# Side-chain swaps in a minibinder against an ArsR family regulator

The target is an ArsR family transcriptional regulator from Gammaproteobacteria. The site considered here is a mostly helical surface with loop residues beside it.

Target sequence: MSTLTPVVLFKALADDTRARICLLLAQRGELCVCDLTAALAASQPKVSRHLALLRSAGLLSDRRAGHWVYYRLAVTLPSWVTEVLDHSAAGNVAWLAESIARLPPSGCCD

Starting binder, 80 residues: GPEGLSKKEQAEIAAFLEKEMLAHIEFLEELMDQGKVTEADEWFLDELFRQMLNAISALDFRRATSLQKQIEAVLKRIAQ

Predicted complex (target, then binder):
């Protein structure tokens, strides 16, 4: 459905919260909404709004398991997109470190 | 509530309301890009979106529609 162009990708990532969500997911694979809320130190409604925008742009997919929603980078992403995200995460470890340190050790959604 | 609504009708109404909510979220993003949205307005709208999603999930469509109208009113005020 959605075709990712560079403009669509860069507009989606031009926000501190959305960029952190994408890079955290690039590193961790899959996180639930409460993991992301903890990592970002932000309100769940705010995080949920940004997740909706990223999903609408075609960057994320979600799955439901019981009462929890889990998010991951969409498996349909072209390699140029995943490479941008992977390189951004690898080159900005210090920028992500605080968010990673806030993640619960065993996840908060189980 | 949704008395007399089939499961199919409930799913169709929920999908419609979720699509409308997404359109309002996208409009909020446009207004934020224009510098028109205060932090207080952003917080208030985020809470309304949360309540609307909860109402849709609970199949409380009257409440979801009422919340949609509140969201529209706030967005129109900001857009002016």
């Amino acid at each position: 459905m959605s075709t990712l162009t560079p403009v669509v990708l860069f507009k989606a990532l031009a926000d501190d919260t959305r960029a952190r969500i994408c890079l955290l997911l690039a590193q961790r694979g899959e996180l639930c909404v409460c993991d992301l809320t903890a990592a970002l130190a932000a309100s769940q409604p705010k995080v949920s709004r940004h997740l909706a925008l990223l999903r609408s742009a075609g960057l994320l997919s979600d799955r439901r398991a019981g009462h929890w929603v889990y998010y991951r980078l969409a498996v349909t992403l072209p390699s140029w997109v995943t490479e941008v995200l992977d390189h951004s995460a690898a080159g900005n470890v210090a920028w992500l470190a605080e968010s990673i340190a806030r993640l619960p050790p065993s996840g908060c959604c189980d | 509530g949704p008395e007399g609504l089939s499961k199919k009708e409930q799913a169709e109404i929920a999908a419609f309301l979720e699509k409308e909510m997404l359109a309002h979220i996208e409009f909020l993003e446009e207004l934020m890009d224009q510098g028109k949205v205060t932090e207080a307005d952003e917080w208030f709208l985020d809470e309304l979106f949360r309540q609307m999603l909860n109402a849709i999930s609970a199949l409380d469509f009257r409440r979801a529609t009422s919340l949609q109208k509140q969201i529209e009113a706030v967005l129109k005020r900001i857009a002016q």

On the target, the site includes the basic Arg18, Lys46 and Arg49, the nonpolar Pro45, Ala52 and Leu53, and the polar Gln44, Ser48 and Ser56. The binder faces it with Leu22, Ile25, Leu28 and Glu29 from its first helix, and Glu42, Asp46 and Arg50 from its second.

Each step makes one or two swaps in the best design so far and is judged against that design. All structures and outcomes are computed rather than measured, with each effect drawn from a comparison of predicted interfaces.

## 1. E29L and R50F

Binder Glu29 forms a salt bridge with target Arg18 and rests against Leu53, while binder Arg50 lies against target Pro45. The short version for E29L with R50F: binding is predicted to improve, and both swaps are carried forward.

Leu29 keeps the Leu53 contact but loses the salt bridge. Phe50 spreads over target Gln44, Pro45 and Ser48, and binder Glu18 gains a salt bridge to target Arg55. An aromatic ring plausibly suits the proline surface, but this step cannot divide the credit between the swaps.

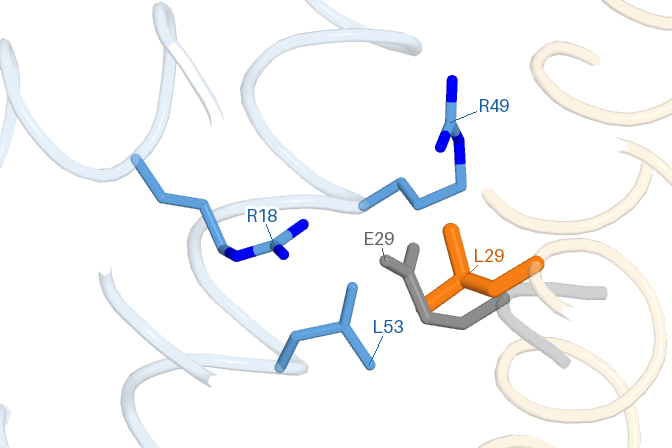
E29L beside target Arg18, Arg49 and Leu53, with the old side chain gray, the new one orange and target residues blue. Only one of the repeated predictions is pictured each time, with dashes for its possible hydrogen bonds; a bond that most other predictions lack is treated as absent in the text.

## 2. E42W

Glu42, on the binder's second helix, makes a salt bridge with target Arg49. The E42W variant is predicted to bind the target far worse.

No reliable bound arrangement emerges, so there are no new contacts to read. Tryptophan is bulky and neutral, and the lost charge pair is a likely cause.

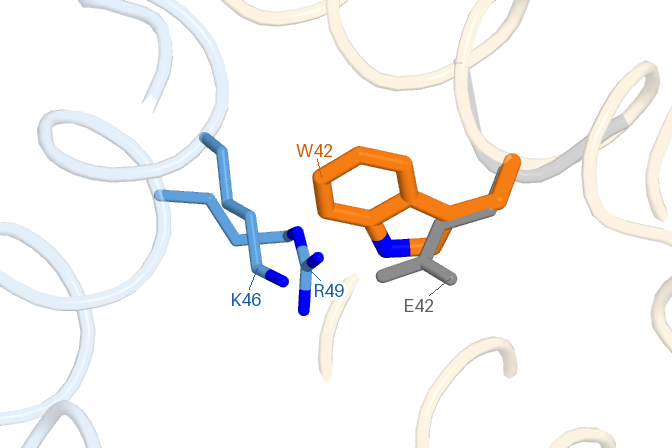
E42W laid onto the earlier pose, near target Lys46 and Arg49.

## 3. L28R and E42I

Binder Leu28 and Glu42 both meet target Arg49, one through packing and the other through charge. Introduce L28R with E42I and what you get is a steep decline in predicted binding.

The binder can no longer be placed with confidence. Adding a positive charge near Arg49 while removing a negative one probably works against it, though either swap alone might be responsible.

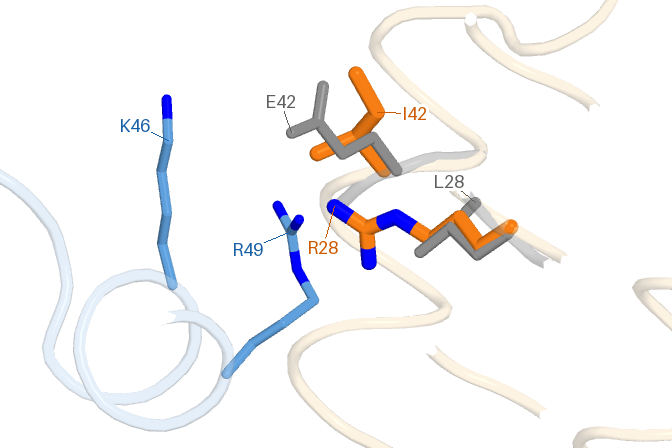
L28R and E42I laid onto the earlier pose, near target Lys46 and Arg49.

## 4. D46Q and F50M

Binder Asp46 touches target Pro45 and Lys46 and pairs with Arg49. One helical turn along, Phe50 covers target Gln44, Pro45 and Ser48. In short, D46Q with F50M is expected to bind much worse.

The modelled complex is uncertain. Glutamine lacks the charge and methionine lacks the flat ring, and either loss could matter.

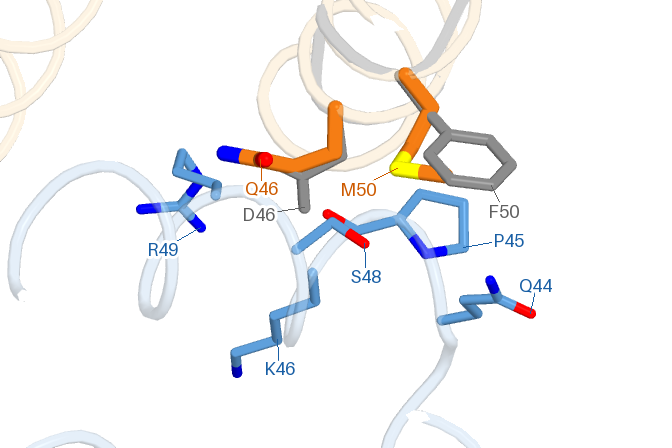
D46Q and F50M overlaid on the earlier pose, with target Gln44, Pro45, Lys46, Ser48 and Arg49.

## 5. E42Y

Tyrosine replaces binder Glu42, a salt-bridge partner of target Arg49. The E42Y variant has far weaker predicted binding.

It finds no dependable position on the target. A tyrosine hydroxyl can form hydrogen bonds, but that apparently cannot stand in for a carboxylate facing arginine.

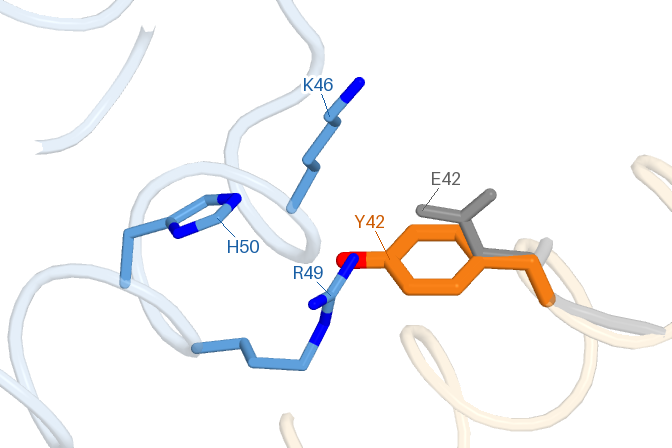
E42Y overlaid on the earlier pose, with target Lys46, Arg49 and His50.

## 6. E42I and D46L

Binder Glu42 and Asp46 both pair with target Arg49, and Asp46 also touches target Pro45 and Lys46. Introduce E42I with D46L and computed binding falls sharply.

The bound geometry is too uncertain to interpret. Two nonpolar side chains probably leave the arginine's charge poorly compensated, although their separate costs are unknown.

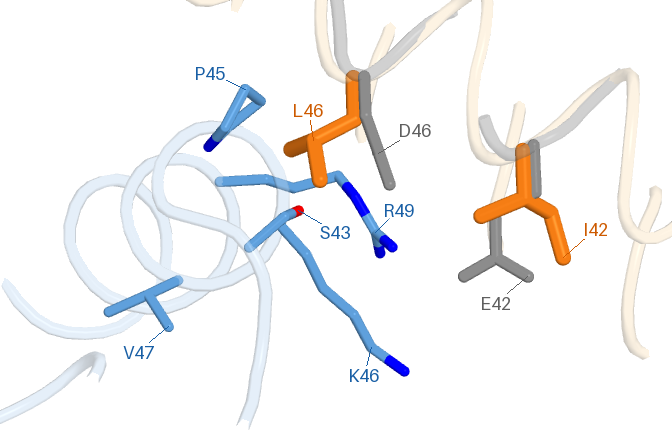
E42I and D46L laid onto the earlier pose, near target Pro45, Lys46 and Arg49.

## 7. L22Y and F50I

Leu22, on the binder's first helix, sits against target Ala52 and Ser56, while binder Phe50 covers the patch around target Pro45. The short version for L22Y with F50I: much worse predicted binding.

No trustworthy complex results. Tyrosine may be too large for its place, or isoleucine may cover the proline less well than a ring does.

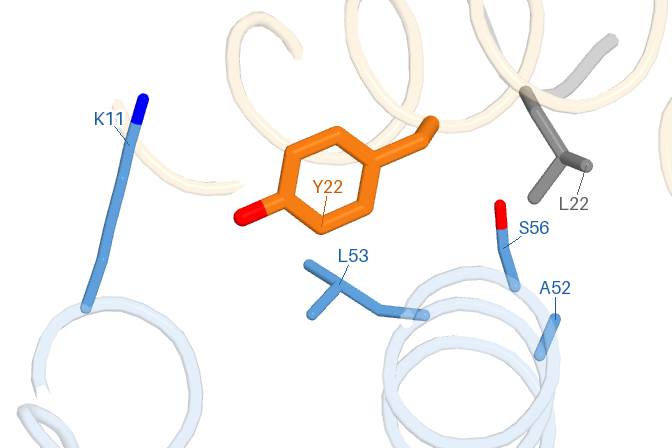
L22Y with target Lys11, Ala52, Leu53 and Ser56.

## 8. L22I

Binder Leu22, in contact with target Ala52 and Ser56, becomes its isomer isoleucine. The L22I variant is predicted to bind the target far better and becomes the best design so far.

Ile22 keeps both contacts and also reaches target Leu53. Branching closer to the backbone may give a snugger fit against the target helix. The Leu53 contact does not persist in later models, however, so it explains the gain only partly at best.

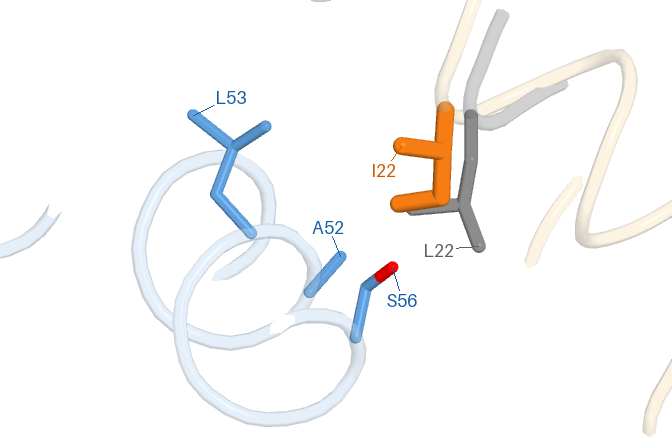
L22I with target Ala52, Leu53 and Ser56.

## 9. S57Y

Ser57, farther along the binder's second helix, only grazes target Arg64. Introduce S57Y and there is no appreciable shift in predicted binding, so serine stays.

Tyr57 lies against Arg64 and forms a hydrogen bond to it, and binder Glu47 gains a contact with target Pro45. These additions bring no clear benefit, perhaps because contacts at the rim of an interface compete with water.

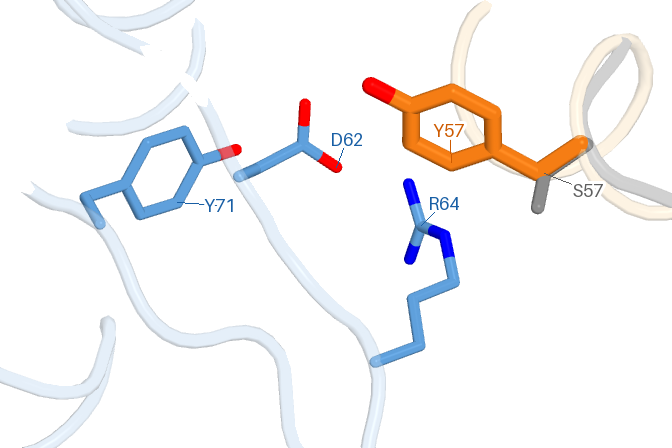
S57Y with target Asp62, Arg64 and Tyr71.

## 10. I25W

Ile25, on the binder's first helix, nestles against target Arg49 and Leu53. In brief, I25W is expected to weaken binding greatly.

The binder's placement becomes unreliable. The large indole ring probably cannot fit where isoleucine does, and it may disturb the salt bridges around Arg49.

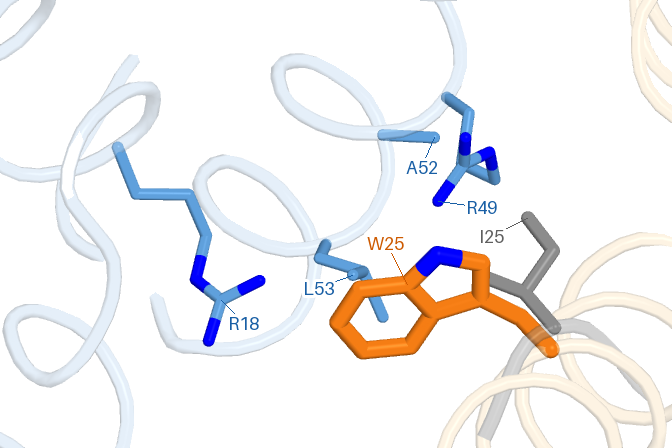
I25W laid onto the earlier pose, near target Arg18, Arg49, Ala52 and Leu53.

## 11. D46H and F50I

Binder Asp46 and Phe50 both lean on target Pro45, and Asp46 also pairs with target Arg49. The variant with D46H and F50I is computed to bind far worse.

Its contacts cannot be assigned with confidence. Histidine supplies no negative charge and isoleucine no aromatic face, so either could account for the decline.

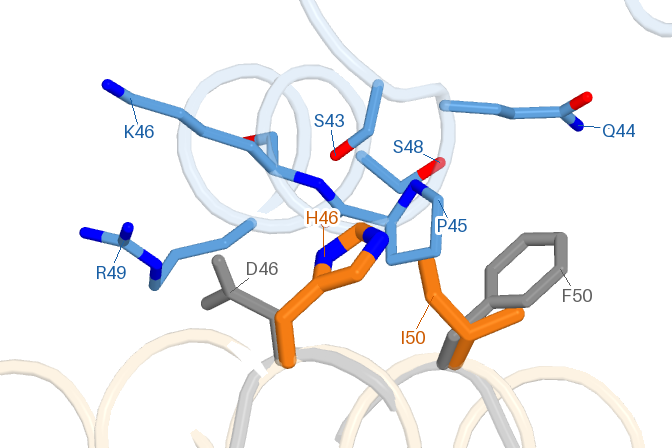
D46H and F50I overlaid on the earlier pose, with target Gln44, Pro45, Lys46, Ser48 and Arg49.

## 12. D46V

Binder Asp46, which contacts target Pro45, Lys46 and Arg49, now changes alone. Introduce D46V and what you get is a large drop in predicted binding.

No convincing bound structure appears. Valine is close to aspartate in size, which points to the missing charge, though its branched shape also suits helices poorly.

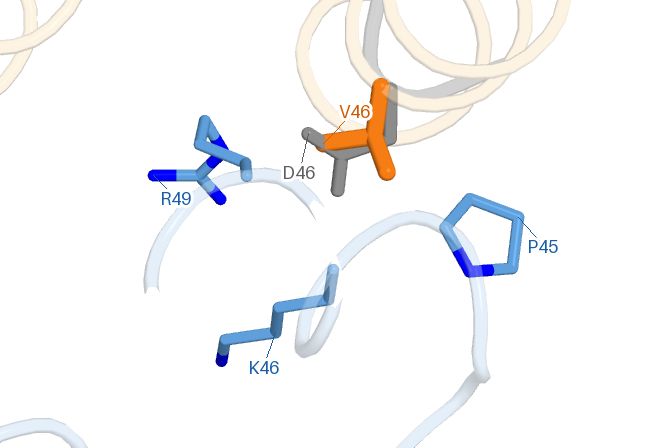
D46V laid onto the earlier pose, near target Pro45, Lys46 and Arg49.

## 13. D46W

Tryptophan takes the place of binder Asp46, which sits by target Pro45 and Lys46 and bridges to Arg49. The short version for D46W: far poorer binding is predicted.

The arrangement is again unresolved. Since a small and a large neutral residue both fare badly here, loss of the carboxylate is the simplest shared explanation.

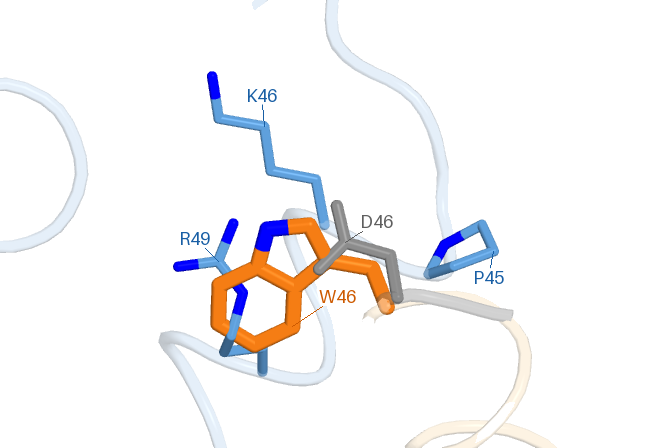
D46W overlaid on the earlier pose, with target Pro45, Lys46 and Arg49.

## 14. L29E

In the best design so far, binder Leu29 makes only glancing contact with target Arg18, Arg49 and Leu53. The L29E variant, which restores the starting residue, is predicted to bind far better and is carried forward.

Glu29 forms salt bridges with both Arg18 and Arg49 and rests against Leu53. These pairings apparently outweigh the nearby like charge of target Asp15. This suggests that R50F drove the gain in step 1, although position 22 has changed since then.

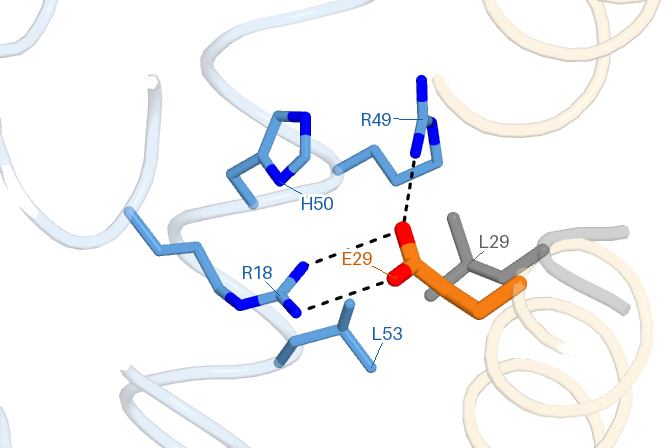
L29E with target Arg18, Arg49, His50 and Leu53.

## 15. I22N

Binder Ile22 now lies against target Ala52 and Ser56. Introduce I22N and modelled binding declines steeply.

Asn22 keeps the Ser56 contact but loses Ala52. A polar amide is probably a poor partner for the alanine methyl group, and it is costly to shield from water.

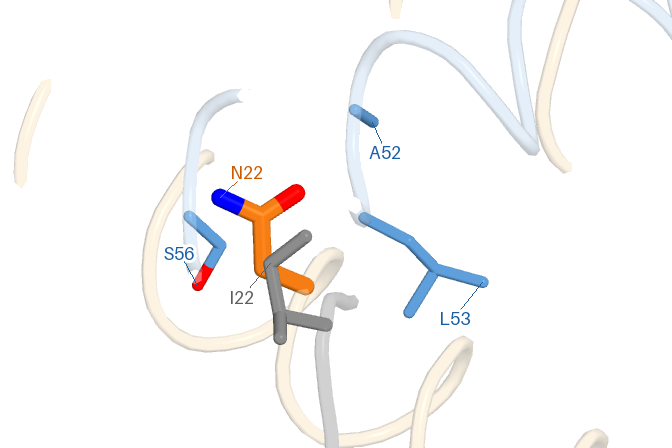
I22N with target Ala52, Leu53 and Ser56.

## 16. I22K and E47Y

Binder Ile22 contacts target Ala52 and Ser56, while Glu47, on the binder's second helix, just brushes target Pro45. In short, I22K with E47Y is predicted to bind much worse.

Lys22 loses Ala52 and scarcely reaches Ser56, and Tyr47 remains as marginal to Pro45 as the glutamate. Lost packing at position 22 is the likelier cause, but neither swap is tested alone.

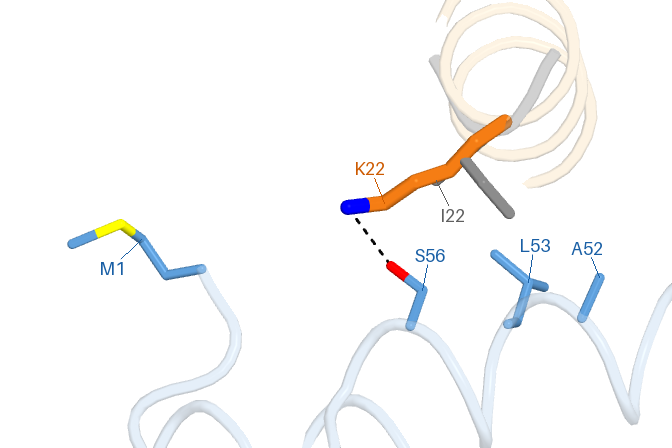
I22K with target Met1, Ala52, Leu53 and Ser56.

## The resulting design and what the target wants

The best design overall comes from step 14. It differs from the start by L22I and R50F, and its predicted binding is far better. Its interface is modelled with confidence and also includes a contact between binder Trp43 and target Ser43.

Final sequence: GPEGLSKKEQAEIAAFLEKEMIAHIEFLEELMDQGKVTEADEWFLDELFFQMLNAISALDFRRATSLQKQIEAVLKRIAQ

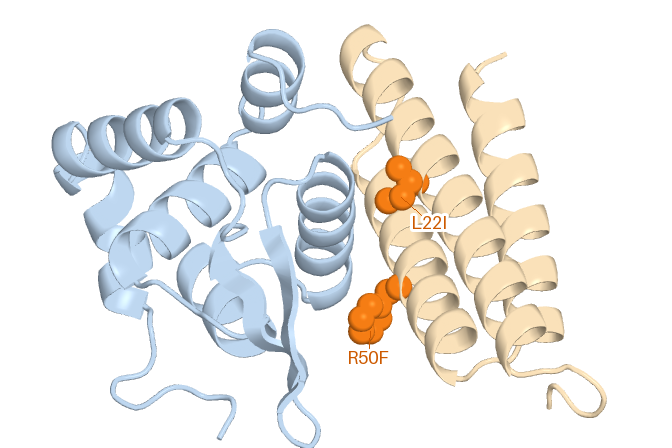
The whole final complex, with the target pale blue, the binder pale orange and the side chains that differ from the start as orange spheres.

The predictions favor a binder that surrounds target Arg49 with acidic side chains: Glu29, Glu42 and Asp46, with Glu29 also reaching target Arg18. Beside this charged cluster they favor medium-sized nonpolar residues, with binder Ile22 against target Ala52 and Ser56, and binder Ile25 against target Arg49 and Leu53. Binder Leu28 on target Arg49 and the aromatic Phe50 over target Pro45 also appear worth keeping, though both are changed only in paired swaps.

The changes to avoid, by these predictions, are neutral replacements for any of the three acids, a polar residue at binder position 22 and a bulky ring at position 25. Extra contact at the rim, as at position 57, brings no clear predicted gain.